# Side-chain swaps in a nanobody against a Nocardia glutaredoxin domain

The target is a glutaredoxin domain-containing protein from Nocardia.

Target sequence: MPSRDVELYMHGTPDHPRTAHSLLACRMLAYHGITYTAYDILTDQPARKRAQTASGVGMWPQVFADSEYLGGTEVLTELLRSGQLRSDRNATQP

Starting nanobody, numbered sequentially: QVQLVESGGGLVQPGRSLRLSCAASGYISSLSAVAWYRQAPGKQRELVASITSSGITNYADSVKGRFTISRDNGKNTVYLQMNSLKPEDTAVYYCNVPLSGYWGQGTQVTVSS

Modelled complex:
């Protein structure tokens, strides 16, 4: 099944998140098995501008899927919990 | 899954108000988020506001303090109350369930100076 192209614009990197909201977003994506590309808006100014222009907000983190801005950490958590955003999980199939 | 139909657009003078409605064909209480977007001629579609099933809201900076998103799960409807309208709010407004792939017809809002 095709996966979505998930992007996370965050403070810091997944290995070194710099805020609690960025840390939680990374943990939620990892827990749900979502593959994503992360951009550190503290060091990547073009990514910061691109995301802010597309989303229209100056708050972080910002989550996109298939170039659609979804929201921040709280919206992400709701989308993951509901299954609206999910991974292609079939690792246990015989 | 859930189909959404927008209504409530129109032509209004600057400073006036409109209330947009987004009626759902399925129950929206099981969905994580519903959002309003807008697209003006020659511009990319942008998020205006979103609301989660728990009632957490998010707004574009350009509309904060003027627009209010709300949901009524009993009526399967999400609303966008738009106050203090400006000419730059002129656009087609769409409601959407994020990642659904469904985009309704939209509703035109025109703010004439």
């Amino acid at each position: 099944m095709p996966s979505r192209d998930v992007e996370l614009y965050m403070h810091g990197t997944p290995d070194h998140p710099r805020t609690a909201h960025s840390l939680l977003a990374c943990r939620m994506l990892a827990y749900h098995g979502i593959t994503y590309t992360a951009y550190d808006i503290l060091t990547d100014q073009p990514a910061r501008k691109r995301a802010q222009t597309a989303s229209g907000v100056g708050m972080w983190p910002q989550v996109f899927a298939d170039s659609e801005y979804l929201g921040g950490t709280e919206v992400l958590t709701e989308l993951l919990r509901s299954g609206q955003l999910r991974s292609d999980r079939n690792a246990t199939q015989p | 899954q859930v189909q959404l139909v927008e209504s409530g657009g129109g032509l209004v003078q600057p400073g006036r108000s409109l209330r947009l409605s987004c009626a759902a064909s399925g129950y929206i209480s099981s969905l994580s988020a519903v959002a309003w977007y807008r697209q003006a001629p020659g511009k990319q579609r942008e998020l205006v506001a979103s609301i989660t099933s728990s009632g957490i809201t998010n707004y574009a900076d350009s509309v904060k303090g003027r627009f209010t998103i709300s949901r009524d799960n009993g009526k399967n409807t999400v609303y966008l109350q738009m106050n203090s309208l400006k000419p730059e709010d002129t656009a087609v407004y769409y409601c959407n369930v994020p990642l659904s792939g469904y985009w309704g017809q939209g509703t035109q809002v025109t703010v004439s100076s």

All structures and effects on binding are computational predictions, not measurements.

## CDR2 and the target's Glu78

The first mutant, S50G/T52H, replaces a serine that grazes the target's Val75 and a threonine resting on Val75 and Glu78. Predicted affinity decreases, and no reliable pose emerges. Histidine may be too bulky here, but glycine could also be responsible.

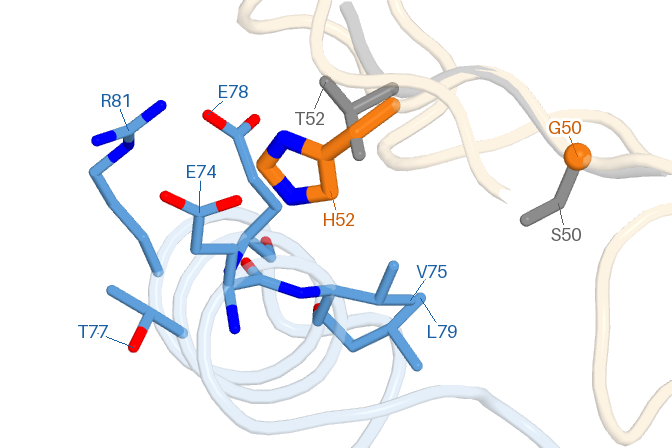
T52H and S50G laid onto the starting pose near target Val75 and Glu78, with old side chains gray, new ones orange and target residues blue. In every panel, a dashed line is a polar contact in that particular model; the description keeps to bonds found in a majority of the models.

S50Y/S53L/S100P alters Ser50 again, along with Ser53, which hydrogen-bonds to the target's Glu78, and Ser100, which brushes its Gln84. This mutant underperforms in silico. Its placement is too uncertain to blame any particular swap.

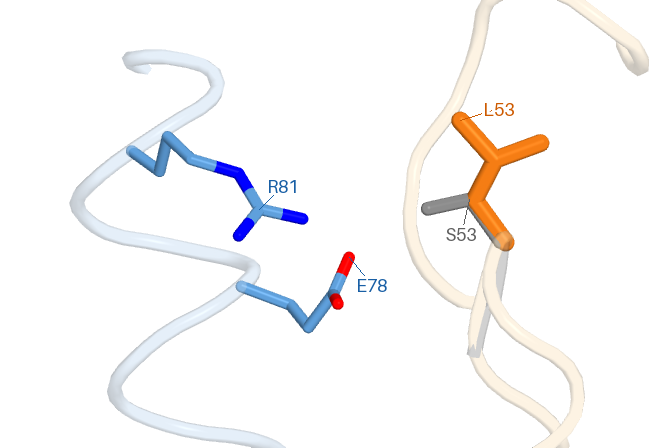
S53L laid onto the starting pose beside target Glu78 and Arg81.

## CDR1, CDR3 and the surface around Leu79

S32V changes a CDR1 serine lying against the target's Glu78 and Leu79. Predicted affinity is essentially unchanged. Valine also reaches target Ser82, but binder Ser53 loses its bond to Glu78, and the effects may cancel.

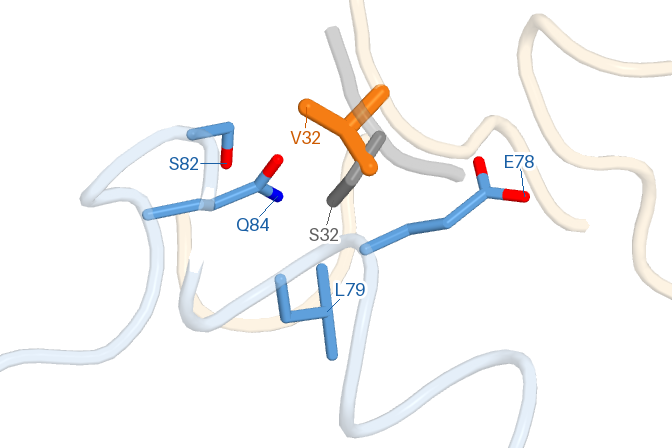
S32V with target Glu78, Leu79, Ser82 and Gln84.

S32F/L99T pairs that position with CDR3's Leu99, which contacts the target's Arg4, Ala65, Leu70 and Leu85 and hydrogen-bonds to Arg4 through its backbone. The mutant is expected to be a weaker binder and has no dependable pose. Phenylalanine may crowd the helix, or threonine may cover the nonpolar patch poorly.

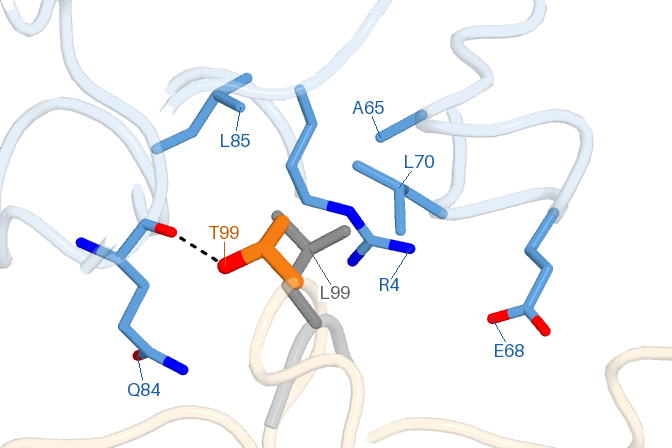
L99T with target Arg4, Ala65, Leu70 and Leu85.

I56L/L99F changes the same leucine and CDR2's Ile56, which leans on target Glu74. Predicted affinity holds level, so the starting design remains the incumbent, the best so far. Leu56 adds target Val75, while Phe99 trades Leu70 for Leu79 and Gln84 and adds a backbone bond to Glu68. Hydrogen bonds form and break elsewhere, suggesting a rearrangement without net benefit.

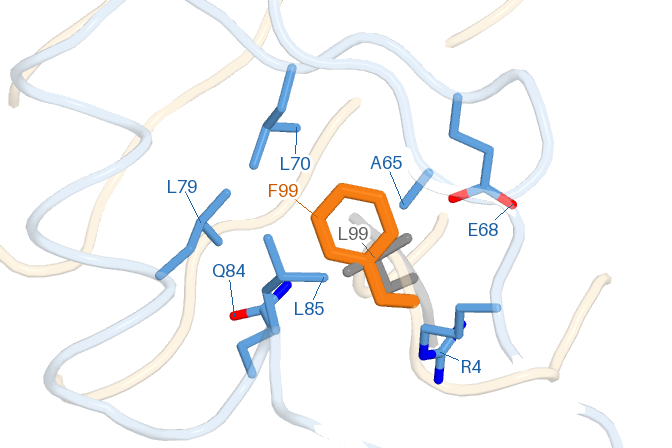
L99F among target Arg4, Ala65, Glu68, Leu79 and Leu85.

A33L enlarges a CDR1 alanine that only skims the target's Val75 and Leu79. Predicted affinity increases, and this mutant becomes the incumbent. Leu33 settles against both residues, and its backbone bonds to target Gln84. Filling this hydrophobic space probably outweighs losses nearby, including binder Ser53's bond to Glu78.

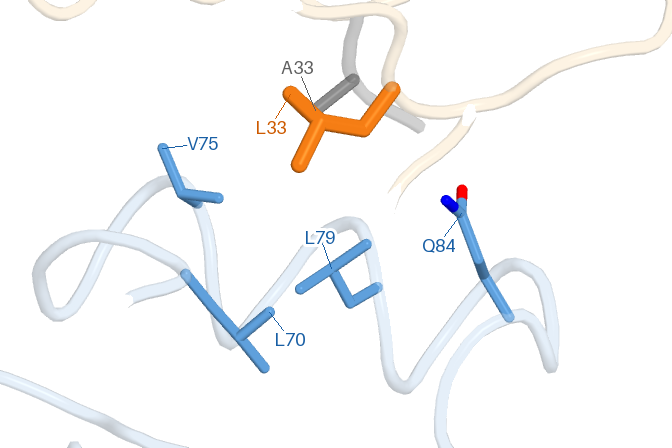
A33L with target Leu70, Val75, Leu79 and Gln84.

L33F/I56R replaces that leucine and Ile56, now touching target Glu74 and Glu78. Predicted affinity is far lower, with no credible pose. A rigid ring may overfill the space at 33, although arginine's share of the loss is unknown.

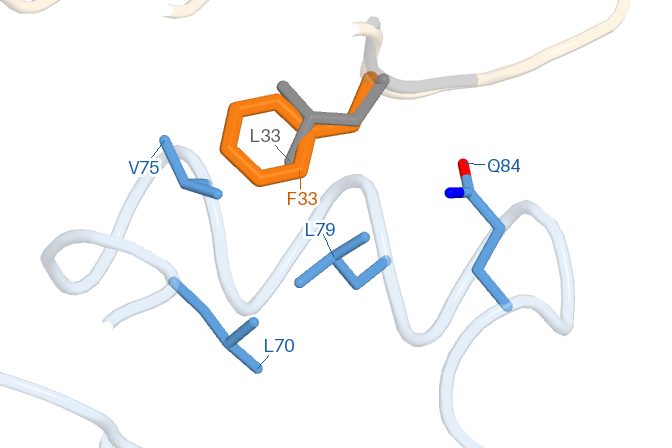
L33F with target Leu70, Val75 and Leu79.

## The target's strands and adjoining loops

Y59W/P98L changes CDR2's Tyr59, at the fringe of target Val57, and CDR3's Pro98, whose backbone bonds to target Gln84. Predicted affinity is about the same, and neither swap is kept. Trp59 stays peripheral, while Leu98 lies against target Glu68 and Leu70. Lost bonds to Ser82 and Gln84 may offset this packing and CDR2's new bonds to Glu78.

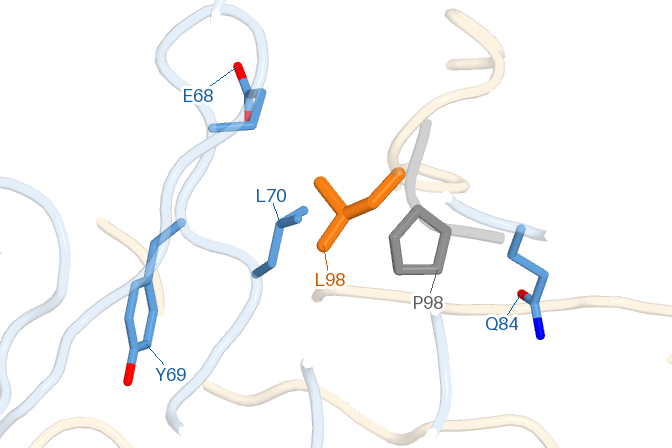
P98L beside target Glu68, Tyr69 and Leu70.

In S32N/S53D/L99I, the outgoing Ser32 bonds to target Ser82 and touches Gln84, Ser53 grazes Glu78, and Leu99 covers Arg4, Ala65 and Leu70. The combination is predicted to diminish binding. Asn32 lacks the Ser82 bond, Ile99 shifts toward Gln84 and Leu85, and binder Asp61 loses contacts with Val57 and Gly58. Asp53 may also be repelled by Glu78.

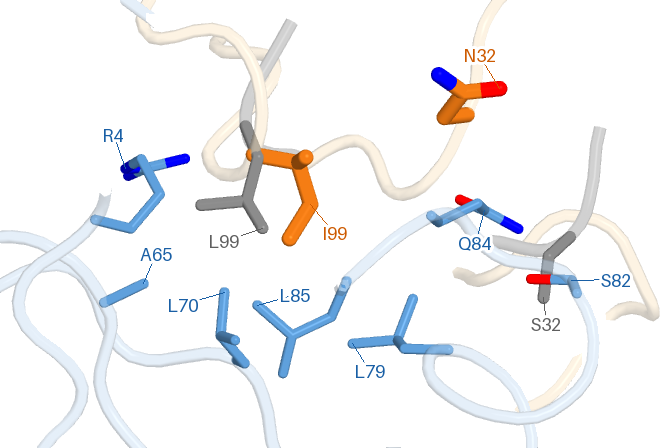
L99I and S32N with target Arg4, Leu70, Ser82, Gln84 and Leu85.

S53L/Y59I replaces two CDR2 residues in marginal contact with the target's Glu78 and Val57, respectively. Predicted affinity is much higher, and both swaps are carried forward. Neither new residue makes much contact. Elsewhere, binder Leu47 meets Ser55, Thr52 regains Val75 and the Ser54 backbone bonds to Glu78, while CDR1 loses hydrogen bonds. Similar shifts accompany the preceding mutant, so the contacts do not explain the gain.

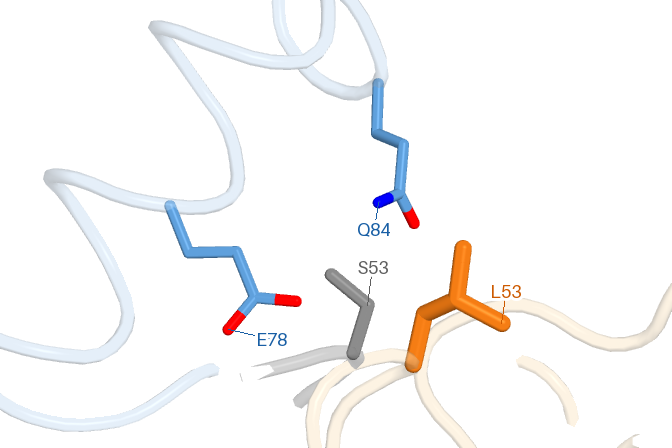
S53L near target Glu78 and Gln84.

L33I/L99F changes two leucines that both now rest on the target's Leu70 and Leu79. It is expected to be a much weaker binder, and its pose is unresolved. Phe99 was tolerated alongside Ala33, so the cause may be isoleucine's branching or crowding between the two larger residues.

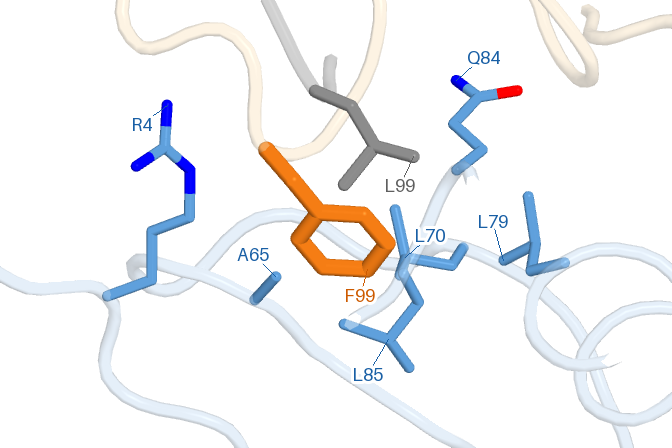
L99F with target Arg4, Leu70, Leu79 and Gln84.

S32V/N58I/P98K replaces three lightly engaged residues: Ser32 near target Gln84, Asn58 near Ser55, Val57 and Tyr69, and Pro98 near Glu68 and Leu70. It outperforms the incumbent in silico and takes its place. Val32 contacts Ser82 and Gln84, and Ile58 nestles against Tyr69, Gly71 and Val75. Lys98 lies along Glu68 and Leu70 and bonds to the Tyr69 backbone. Broader packing plausibly helps, but no single swap can be credited.

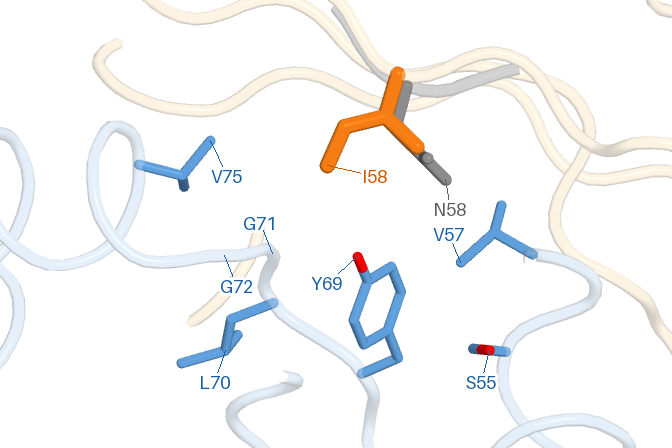
N58I beside target Tyr69, Gly71 and Val75.

V32N/T52K/K98N removes that valine and lysine, plus Thr52, which touches target Val75 and hydrogen-bonds to Glu78. Predicted affinity decreases sharply, leaving no trustworthy pose. The asparagines may sacrifice nonpolar contact, and lysine may not fit at 52.

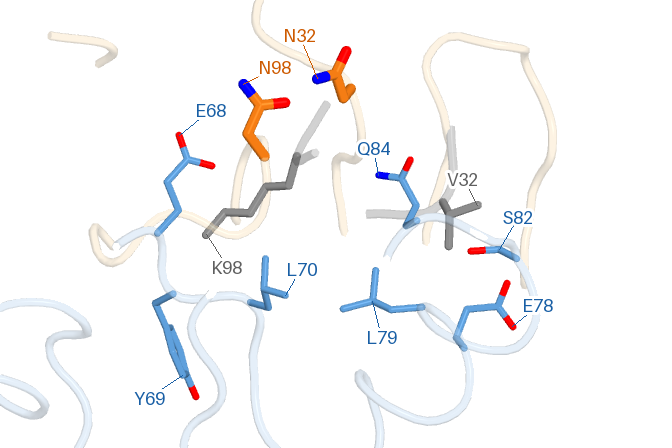
K98N and V32N with target Glu68, Tyr69, Leu70, Ser82 and Gln84.

## The acidic face of the helix

I56K puts a positive charge where isoleucine rests on the target's Glu74. Predicted affinity is lower. Lys56 still touches Glu74 but forms no salt bridge, so it probably gives up compact nonpolar packing without an electrostatic return.

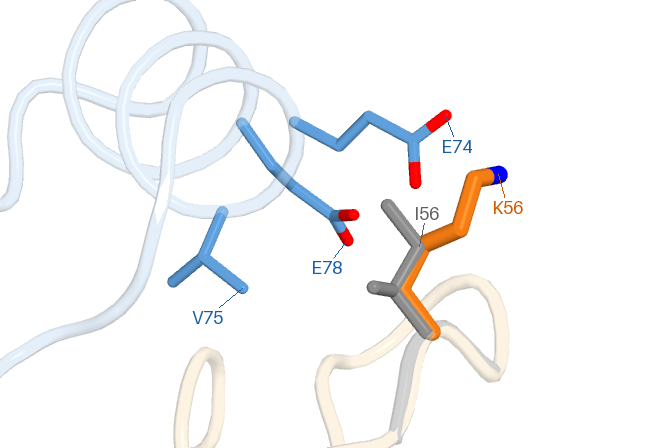
I56K near target Glu74, Val75 and Glu78.

T52G/S54N changes two CDR2 residues that hydrogen-bond to the target's Glu78, with Thr52 also covering Val75. The pair is predicted to diminish binding greatly. Gly52 hardly reaches Glu78 and leaves Val75, while Asn54 touches Glu78 but keeps only the backbone bond. The lost hydroxyls, well suited to a carboxylate, are a likely cause.

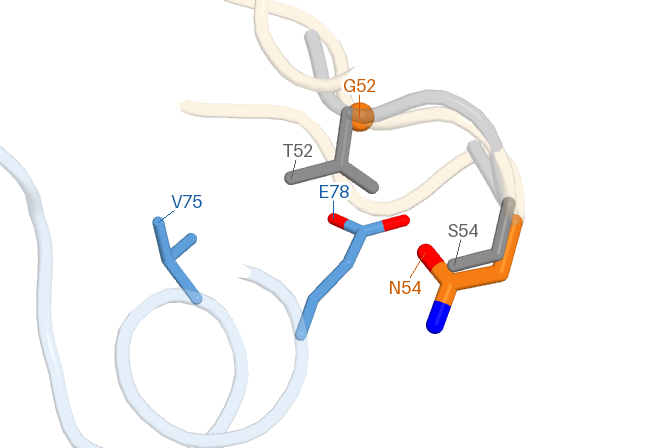
T52G and S54N with target Val75 and Glu78.

## The region around Leu70 and Gln84

S30F/L33T/N96Y replaces Leu33, seated on the target's Leu70, Val75 and Leu79, together with Ser30 and Asn96, which skirt Gln84 and Glu68, respectively. The mutant underperforms badly in silico and cannot be placed reliably. Threonine probably suits the hydrophobic patch poorly, though either new ring could also interfere.

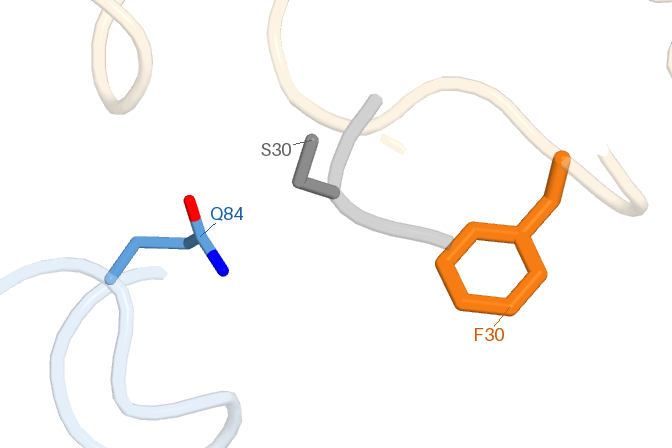
S30F laid onto the incumbent's pose near target Gln84.

L99Y changes the leucine that contacts the target's Arg4, Leu70, Leu79 and Gln84. Predicted affinity is far lower. Tyr99 keeps these neighbors and adds Ala65, and binder Lys98 gains a salt bridge to Glu68, but the backbone bond to Arg4 disappears. The larger, hydroxyl-bearing ring may displace the loop or bury a polar group unfavorably.

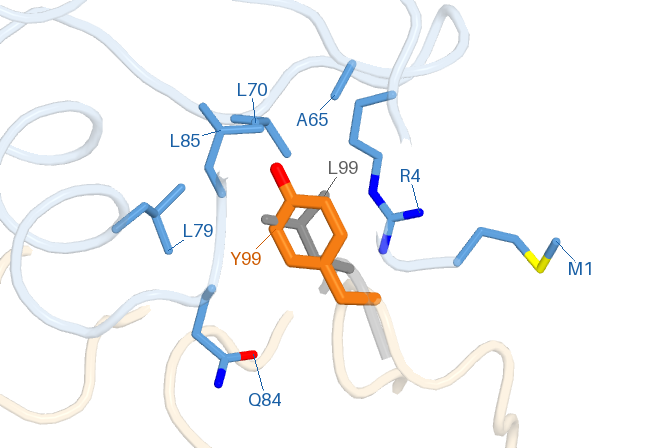
L99Y among target Arg4, Ala65, Leu70, Leu79 and Gln84.

## What the predictions favor

The best design carries S32V/A33L/S53L/N58I/Y59I/P98K. Its interface is confidently modelled, and its predicted affinity is much higher than that of the starting nanobody.

Final sequence: QVQLVESGGGLVQPGRSLRLSCAASGYISSLVLVAWYRQAPGKQRELVASITLSGITIIADSVKGRFTISRDNGKNTVYLQMNSLKPEDTAVYYCNVKLSGYWGQGTQVTVSS

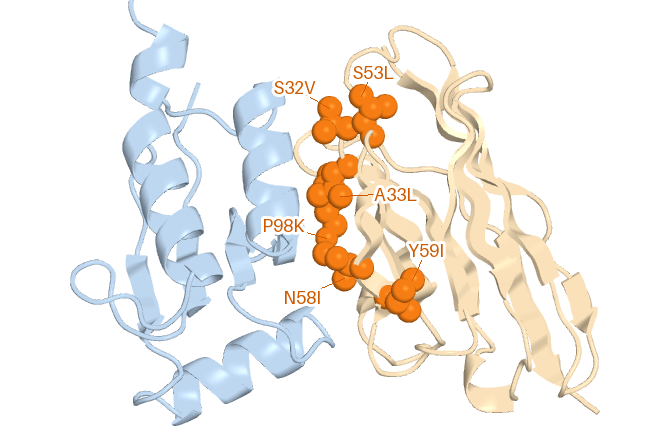
The final complex, with the target pale blue, the binder pale orange and side chains that differ from the start as orange spheres.

The predictions favor aliphatic side chains over the target's Leu70, Val75 and Leu79. Binder Leu33 is the only gain isolated by a single swap, and Leu99 extends the coverage while bonding to target Arg4. Along the helix, small hydroxyl residues at binder positions 52 and 54 suit Glu78, and isoleucine at 56 suits Glu74.

Binder Val32, Ile58 and Lys98 are favored as a group, adding contact with the target's Ser82, Gln84 and Glu68–Gly71 strand. Leu53 and Ile59 are favored as a pair, for unclear reasons. The framework's Leu47 and Asp61, never varied, hold the target's Tyr69 and Gly56–Gly58 loop.

The clearest swaps to avoid are lysine at 56 and tyrosine at 99, which show that neither a complementary charge nor a larger ring guarantees a predicted gain. Replacing Thr52 or Leu33 also looks unfavorable, although that evidence comes only from combined swaps.